Side-chain replacements in a nanobody modelled against ribosomal protein bS18

Target, small ribosomal subunit protein bS18 from Actinomycetota: MTRRVPNRRRRRPKGPKTIRKRPCPGCSQMKCDNTKVPYVDYKELDTLGRFISERGKIRSRRVTGACAQYQRRVAIAIKNAREMALLPYTKSPR

Starting binder, a 113-residue nanobody (VHH): DVQLQASGGGSVQAGGSLRLSCVASQNINSFLFMGWYRQVPGSQRERVALITDYNTIYAGSVEGRFTISRDNAKNSIYLQMNNLKPEDSAVYYCRAYSGSEYWGQGTQVTVSS

Co-folded model of the target and the binder:
Amino acid sequence: MTRRVPNRRRRRPKGPKTIRKRPCPGCSQMKCDNTKVPYVDYKELDTLGRFISERGKIRSRRVTGACAQYQRRVAIAIKNAREMALLPYTKSPR
Amino acid sequence: DVQLQASGGGSVQAGGSLRLSCVASQNINSFLFMGWYRQVPGSQRERVALITDYNTIYAGSVEGRFTISRDNAKNSIYLQMNNLKPEDSAVYYCRAYSGSEYWGQGTQVTVSS
Repeated sequence: MTRRVPNRRRRRPKGPKTIRKRPCPGCSQMKCDNTKVPYVDYKELDTLGRFISERGKIRSRRVTGACAQYQRRVAIAIKNAREMALLPYTKSPR
Repeated sequence: DVQLQASGGGSVQAGGSLRLSCVASQNINSFLFMGWYRQVPGSQRERVALITDYNTIYAGSVEGRFTISRDNAKNSIYLQMNNLKPEDSAVYYCRAYSGSEYWGQGTQVTVSS
């Protein structure tokens, strides 16, 4: 029943499987579910700003500590804010 | 290191006007946004107005009465506060955000009835 196939070159593992070392800033838990991930308003620049770098780019989850779902909601809100001219797509430092 | 110097506070009767100023130690074109916040003792700091390169956002309680503006040549933002009410009394803080956040020292606004 067992068949051995010649090994193909193994794909590189993607980055770390989890990088979260603290509670998600959205749900305040180490492991969020859909019912606890808050809606993100694109006008709430205080919230969105924590997810944007000096150059106006969306920060990775490694930096933000957000769960995948919250990060996605914030990313959508940032994109909406850019379309409404509240935030830039890129920014020169200094 | 970014420094913000807020000024323009004072005492005024209800219905009066004040203009707050905030001078940054660097070119304000580099900030993602700047704004004004206020705090009454015992409460959390609340957002009053924000300004970006392209747009402004106001708290509902001040919309129509307050105007935030920028002067890039002077590295400054301003808050024109008209038709002031006793509820507007607070310490007003200037904020700038560029990936890190920076705060000014605050300026007291007191509106007497």

The site comprised a hydrophobic patch on the target (L45, I52 and A85 to P88) and charged residues, including E44, D46, R59, K91 and R94. The binder's CDR1 lay along target P88, K91 and R94, its CDR2 covered target L45, A85 and L86, and its CDR3 reached target D46, G49 and R59. Framework residues Y37 and R47 also engaged target D46. Both chains were numbered sequentially, without an antibody numbering scheme.

All structures and outcomes were computed, and none was measured experimentally. Each candidate was made from and compared with the parent sequence, meaning the best design up to that point. Replacement positions refer to the binder.

(1) With F to D at position 31 (CDR1) and G to H at position 99 (CDR3), the complex was predicted to be about as tight as that of the parent sequence. D31 lost the backbone hydrogen bond to target K91, and binder L32 also lost contact with that lysine. H99 exchanged a backbone hydrogen bond to target R59 for hydrogen bonding and packing with target E54. Losses and gains may have cancelled, and neither replacement was kept.

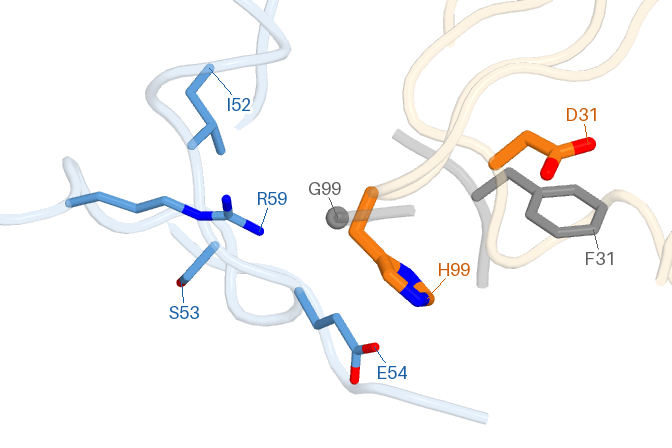
G to H at position 99 and F to D at position 31 with target I52, S53, E54 and R59; close-ups show old side chains in gray, new ones in orange and target residues in blue. Dashes in these pictures mark polar contacts in a single prediction; the text goes by what most predictions agree on, which may be fewer bonds.

(2) With D to E at position 53 and I to L at position 57, both in CDR2, the binder roughly matched the parent sequence in predicted binding. L57 rested against target K43, L45 and L86, as isoleucine had. The longer E53 lost the salt bridge to target K91, and binder S30 left target R94, suggesting that neither contact was indispensable. The parent sequence was retained.

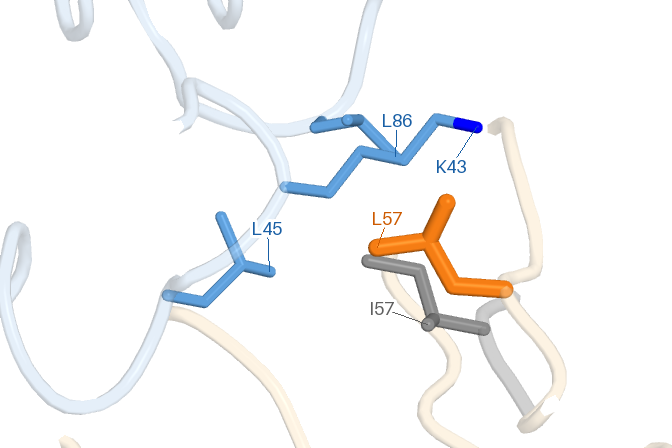
I to L at position 57 with target K43, L45 and L86.

(3) The candidate with N to D at position 27 (CDR1) was expected to bind about as avidly as the parent sequence. Both residues only grazed target R94, so the added negative charge found no salt bridge. The replacement was dropped.

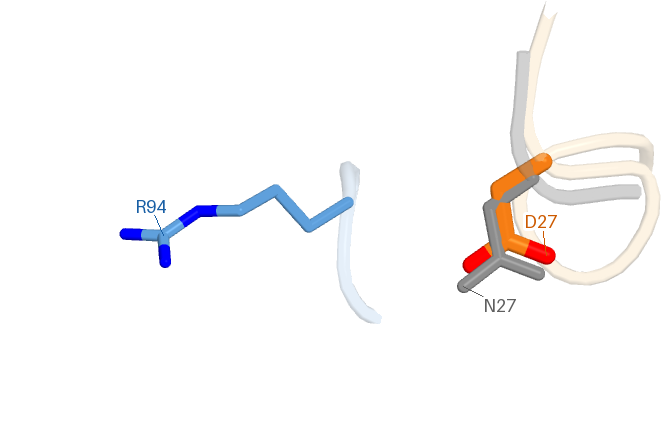
N to D at position 27 with target R94.

(4) The candidate with D to G at position 53, Y to D at position 97 and S to T at position 98 was predicted to associate less readily than the parent sequence. It could not be placed reliably on the target. Previously, D53 had paired with target K91, Y97 in CDR3 had lain against target G49 and hydrogen-bonded to its backbone, and S98 had contributed little. Shortening two contacting side chains was a plausible cause, and the candidate was discarded.

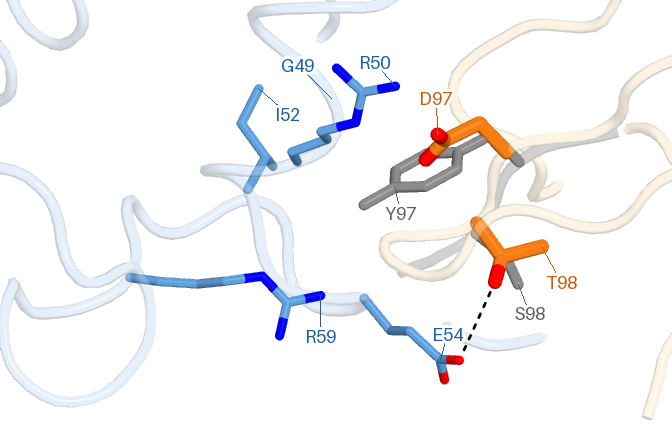
Y to D at position 97 and S to T at position 98 with target G49, R50, I52, E54 and R59.

(5) In the model, N to S at position 29, F to Y at position 33 and G to V at position 99 left binding about unchanged. In CDR1, S29 kept the backbone hydrogen bond to target K91, while Y33 preserved the ring contact with target L45 and added a hydrogen bond to target D46. V99 leaned on target E54 instead of bonding to target R59, and binder L32 traded target K91 for L87. These exchanges were not carried forward.

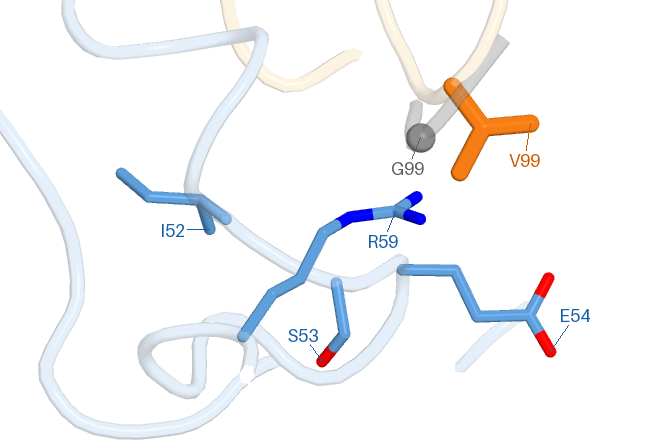
G to V at position 99 with target I52, S53, E54 and R59.

(6) With F to V at position 33 and D to N at position 53, the predicted complex was much less tight than that of the parent sequence. No dependable binding arrangement emerged. Valine lacked the ring that had covered target L45, and asparagine lacked the charge that had paired with target K91. Since candidate 2 tolerated losing that salt bridge, the ring was the likelier cause, though it was not tested alone. Both replacements were dropped.

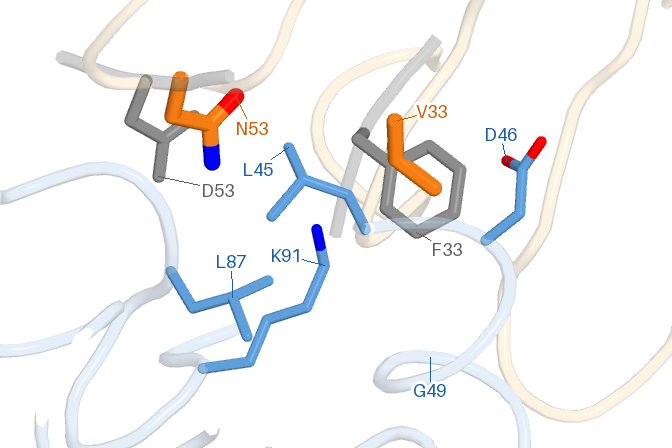
F to V at position 33 and D to N at position 53 with target L45, D46, G49, L87 and K91.

(7) With L to S at position 32, I to M at position 57 and G to N at position 99, the binder underperformed the parent sequence in the prediction. Its position on the target was uncertain. L32 had nestled against target I52, P88 and K91, a largely nonpolar surface that a small, polar serine would cover poorly. Changes to the contacts of I57 and G99 could also have mattered, and the parent sequence stood.

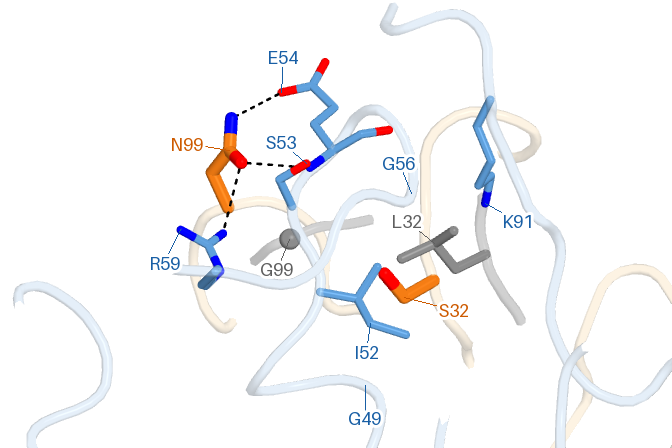
L to S at position 32 and G to N at position 99 with target G49, I52, S53, E54, G56, R59 and K91.

(8) The candidate with N to Q at position 55 (CDR2) and I to L at position 57 was expected to bind more avidly than the parent sequence. N55 had touched only target L86, whereas the longer Q55 also met target A85 and hydrogen-bonded to the backbone of target M84. L57 kept the contacts of isoleucine. Glutamine's reach offered a reasonable explanation, although its effect was not isolated. This candidate became the parent sequence.

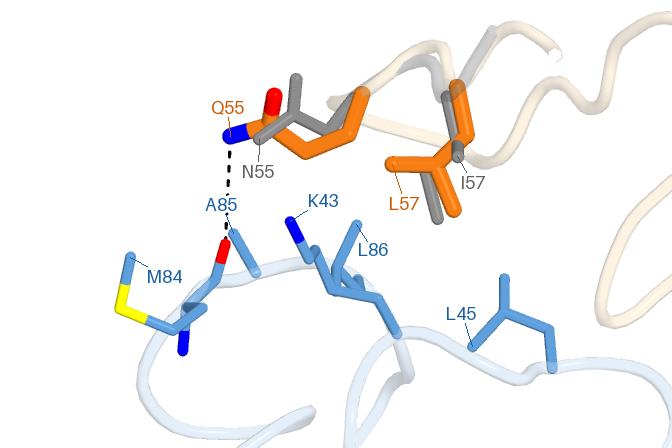
I to L at position 57 and N to Q at position 55 with target K43, L45, M84, A85 and L86.

(9) The candidate with G to N at position 99 was predicted to associate about as readily as the parent sequence. N99 hydrogen-bonded to target R59, as the glycine backbone had. Binder L32 lost contact with target K91, and binder Q55 lost its bond to target M84, suggesting that this bond alone did not explain the preceding gain. Glycine was retained.

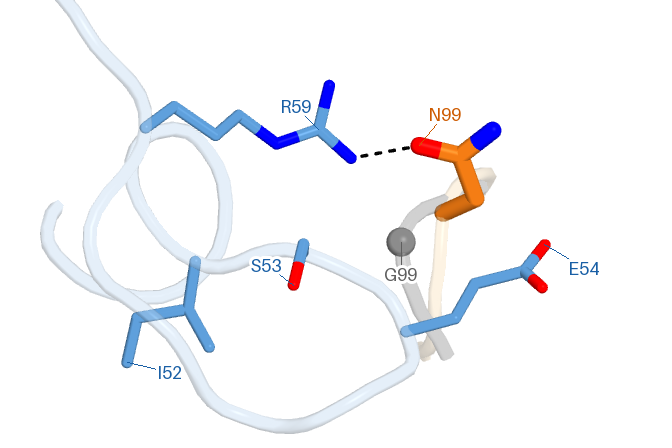
G to N at position 99 with target I52, S53, E54 and R59.

(10) In the model, F to I at position 31 and Q to P at position 55 left the binder far worse at binding. I31 kept the backbone hydrogen bond to target K91. P55 still touched target A85 and L86 but could not donate a hydrogen bond to target M84, and its rigid ring may have strained CDR2. New contacts, binder F33 with target G49 and a salt bridge from binder E101 to target R50, did not compensate. The candidate was discarded.

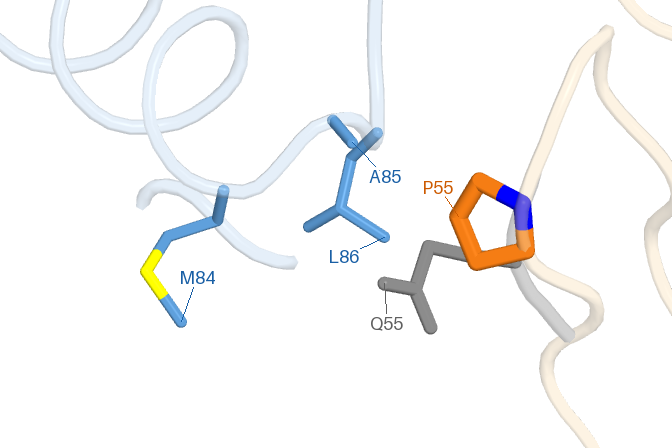
Q to P at position 55 with target M84, A85 and L86.

(11) With Y to R at position 97, the complex was predicted to be much tighter than that of the parent sequence. R97 preserved the packing and backbone hydrogen bond at target G49 and extended its contact to target R50. The gain belonged to this single replacement, even though it put a positive charge near target R50 and R59. The added contact from the long side chain may have outweighed that repulsion. This candidate became the parent sequence.

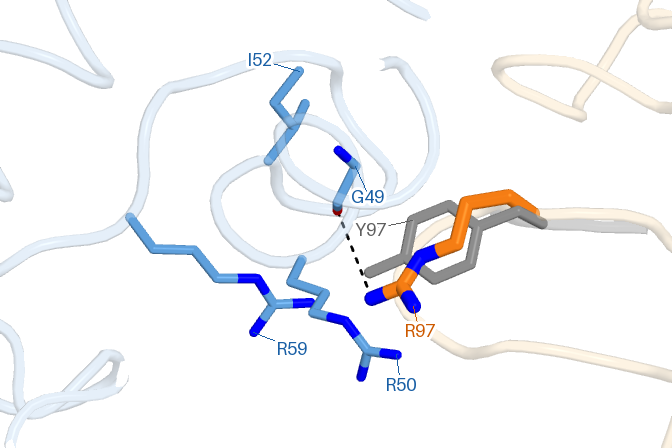
Y to R at position 97 with target G49, R50, I52 and R59.

(12) With L to Y at position 32, F to Y at position 33 and Q to G at position 55, the binder fell far short of the parent sequence in predicted binding. No credible placement was obtained. Y33 had been tolerated in candidate 5, which pointed toward the bulkier Y32 beside target I52 and P88, or the removal of the glutamine that had reached target M84, A85 and L86. None was kept.

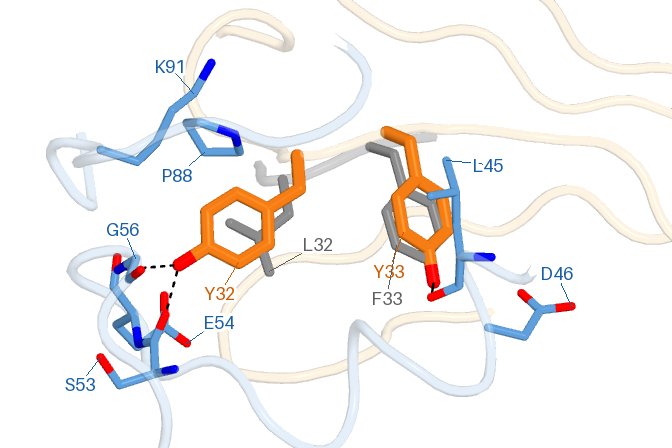
L to Y at position 32 and F to Y at position 33 with target L45, D46, S53, E54, G56, P88 and K91.

(13) The candidate with N to T at position 29, F to I at position 33 and R to K at position 97 was expected to bind far less avidly than the parent sequence. Its contacts could not be assigned with confidence. As in candidate 6, a branched aliphatic residue had replaced the ring over target L45. Lysine kept the charge beside target G49 and R50 but lacked arginine's flat guanidinium group. Either could have mattered, as could T29, and all were dropped.

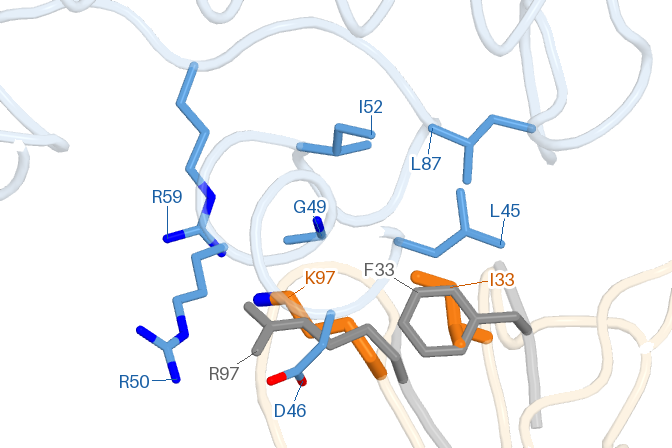
R to K at position 97 and F to I at position 33 with target L45, D46, G49, R50, I52, R59 and L87.

(14) The candidate with F to L at position 31 was predicted to associate about as readily as the parent sequence. Both residues bonded to target K91 through the binder's backbone, which probably explained why the ring was dispensable. The parent sequence was unchanged.

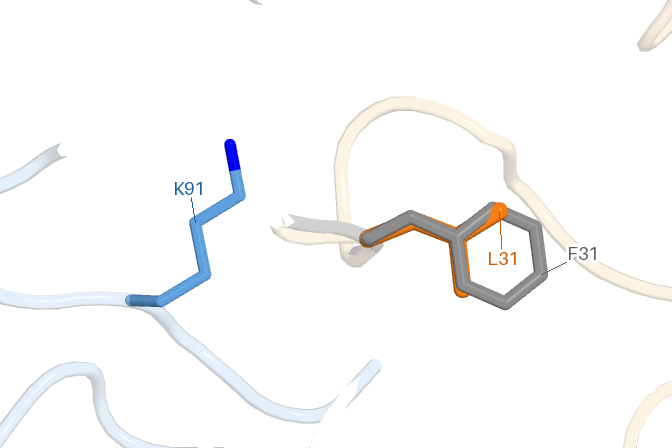
F to L at position 31 with target K91.

(15) In the model, D to W at position 53, S to M at position 98 and G to Y at position 99 left binding far weaker. The binder found no well-defined position. D53 had paired with target K91, S98 had brushed target G49, I52 and E54, and G99 had bonded to target R59. Enlarging all three may have crowded the interface, although position 99 had accepted larger residues before. The candidate was discarded.

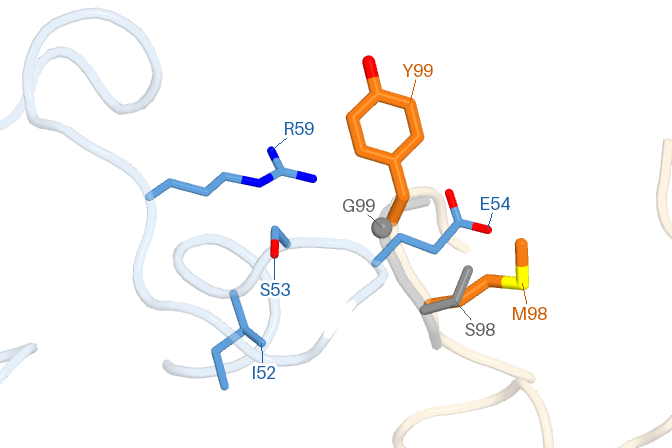
G to Y at position 99 and S to M at position 98 with target I52, S53, E54 and R59.

(16) With L to Y at position 32 and L to F at position 57, the predicted complex was much less tight than that of the parent sequence. Y32 kept the contacts with target I52 and P88, reached target K91, and hydrogen-bonded to the backbone of target S53, E54 and G56. Binder residues 98 to 100 gained bonds to target E54, and F57 stayed against target L45 and L86. However, binder S30, T52 and Q55 lost packing with target P93, L86 and A85, respectively. The larger rings may have shifted the binder off the hydrophobic patch, and neither was kept.

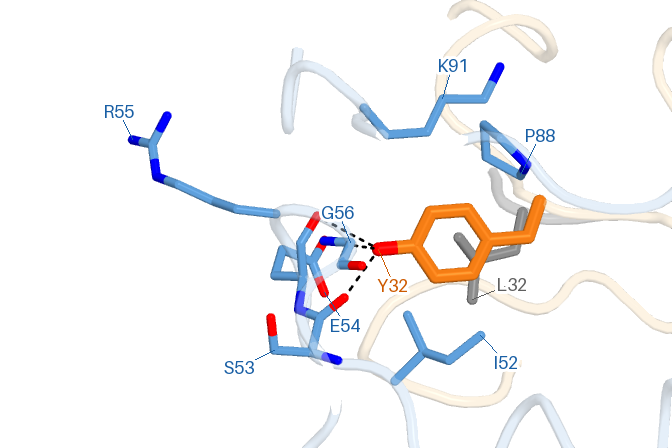
L to Y at position 32 with target I52, S53, E54, R55, G56, P88 and K91.

(17) With F to W at position 33 and R to I at position 97, the binder was predicted to underperform the parent sequence. W33 spread from target L45 to G49 and L87, but I97 made no lasting contact, and binder S30 left target P93. The shorter, nonpolar isoleucine probably forfeited what arginine had supplied at target G49 and R50, though tryptophan's own effect remained unresolved. The parent sequence was retained.

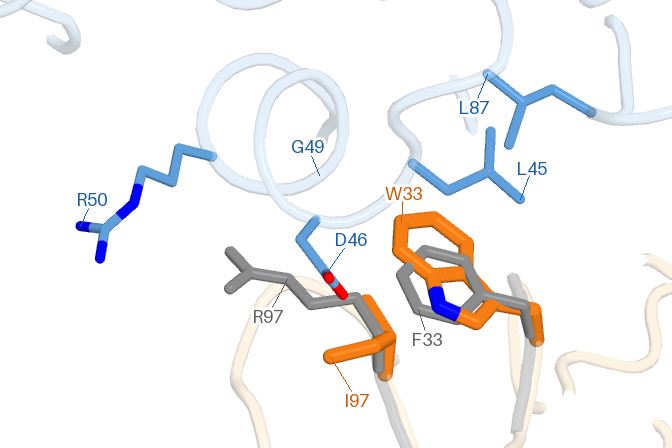
F to W at position 33 and R to I at position 97 with target L45, D46, G49, R50 and L87.

(18) The candidate with L to I at position 50 (CDR2), R to M at position 95 and E to R at position 101 (both CDR3) was expected to bind more avidly than the parent sequence. I50 stayed against target L45, M95 gave up the salt bridge to target D46, and position 101 still lacked a stable contact. Binder F33 gained contact with target G49 and L87, while binder R97 lost its hydrogen bond to target G49 and moved away from the like-charged target R59. Better packing and less repulsion may have helped, but no single replacement could be credited. All three were kept.

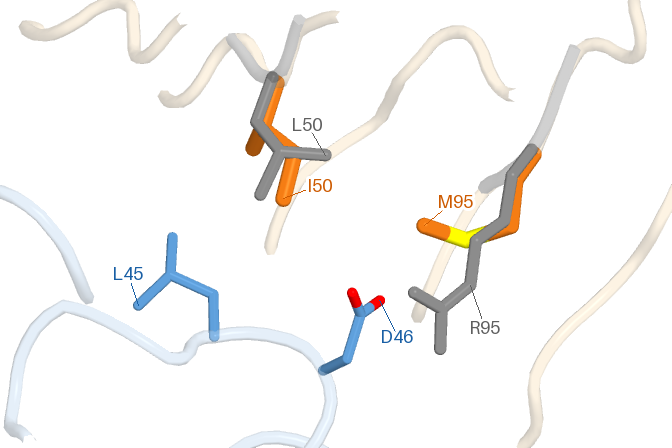
L to I at position 50 and R to M at position 95 with target L45 and D46.

Candidate 18 was the best design overall, with a confidently modelled interface and much stronger predicted binding than the starting binder. It carried I50, Q55, L57, M95, R97 and R101.

Final binder: DVQLQASGGGSVQAGGSLRLSCVASQNINSFLFMGWYRQVPGSQRERVAIITDYQTLYAGSVEGRFTISRDNAKNSIYLQMNNLKPEDSAVYYCMARSGSRYWGQGTQVTVSS

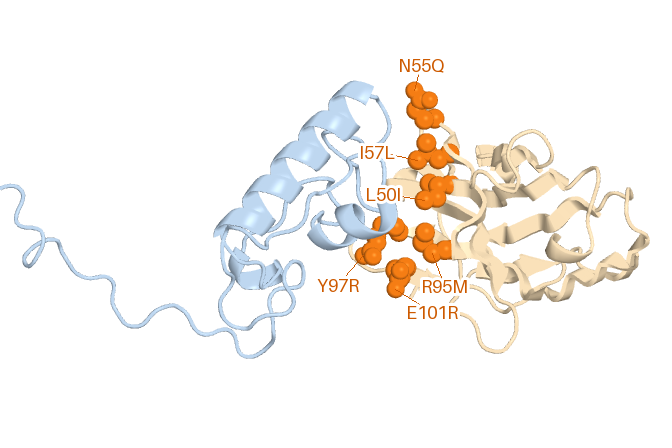
The whole final complex, with the target in pale blue, the binder in pale orange and side chains differing from the start as orange spheres.

The predictions favored close coverage of the target's hydrophobic patch: leucine at binder position 32 against target I52 and P88, an aromatic ring at 33 over target L45, and aliphatic residues at 50 and 57 against target L45 and, for 57, L86. They also favored glutamine at 55, reaching target M84 to L86, and most clearly arginine at 97, lying along target G49 and R50. Binder Y37 and R47 still engaged target D46 in the final complex but were never varied. Binder positions 29, 31 and 99, which bonded through their backbones, tolerated some variation.

Replacements to avoid, with the caveat that each was tested only in combination, were serine or tyrosine at 32, valine or isoleucine at 33, proline or glycine at 55, and aspartate, isoleucine or lysine at 97. Extra hydrogen bonds and salt bridges did not reliably improve predicted binding, and well-fitted packing appeared to matter more.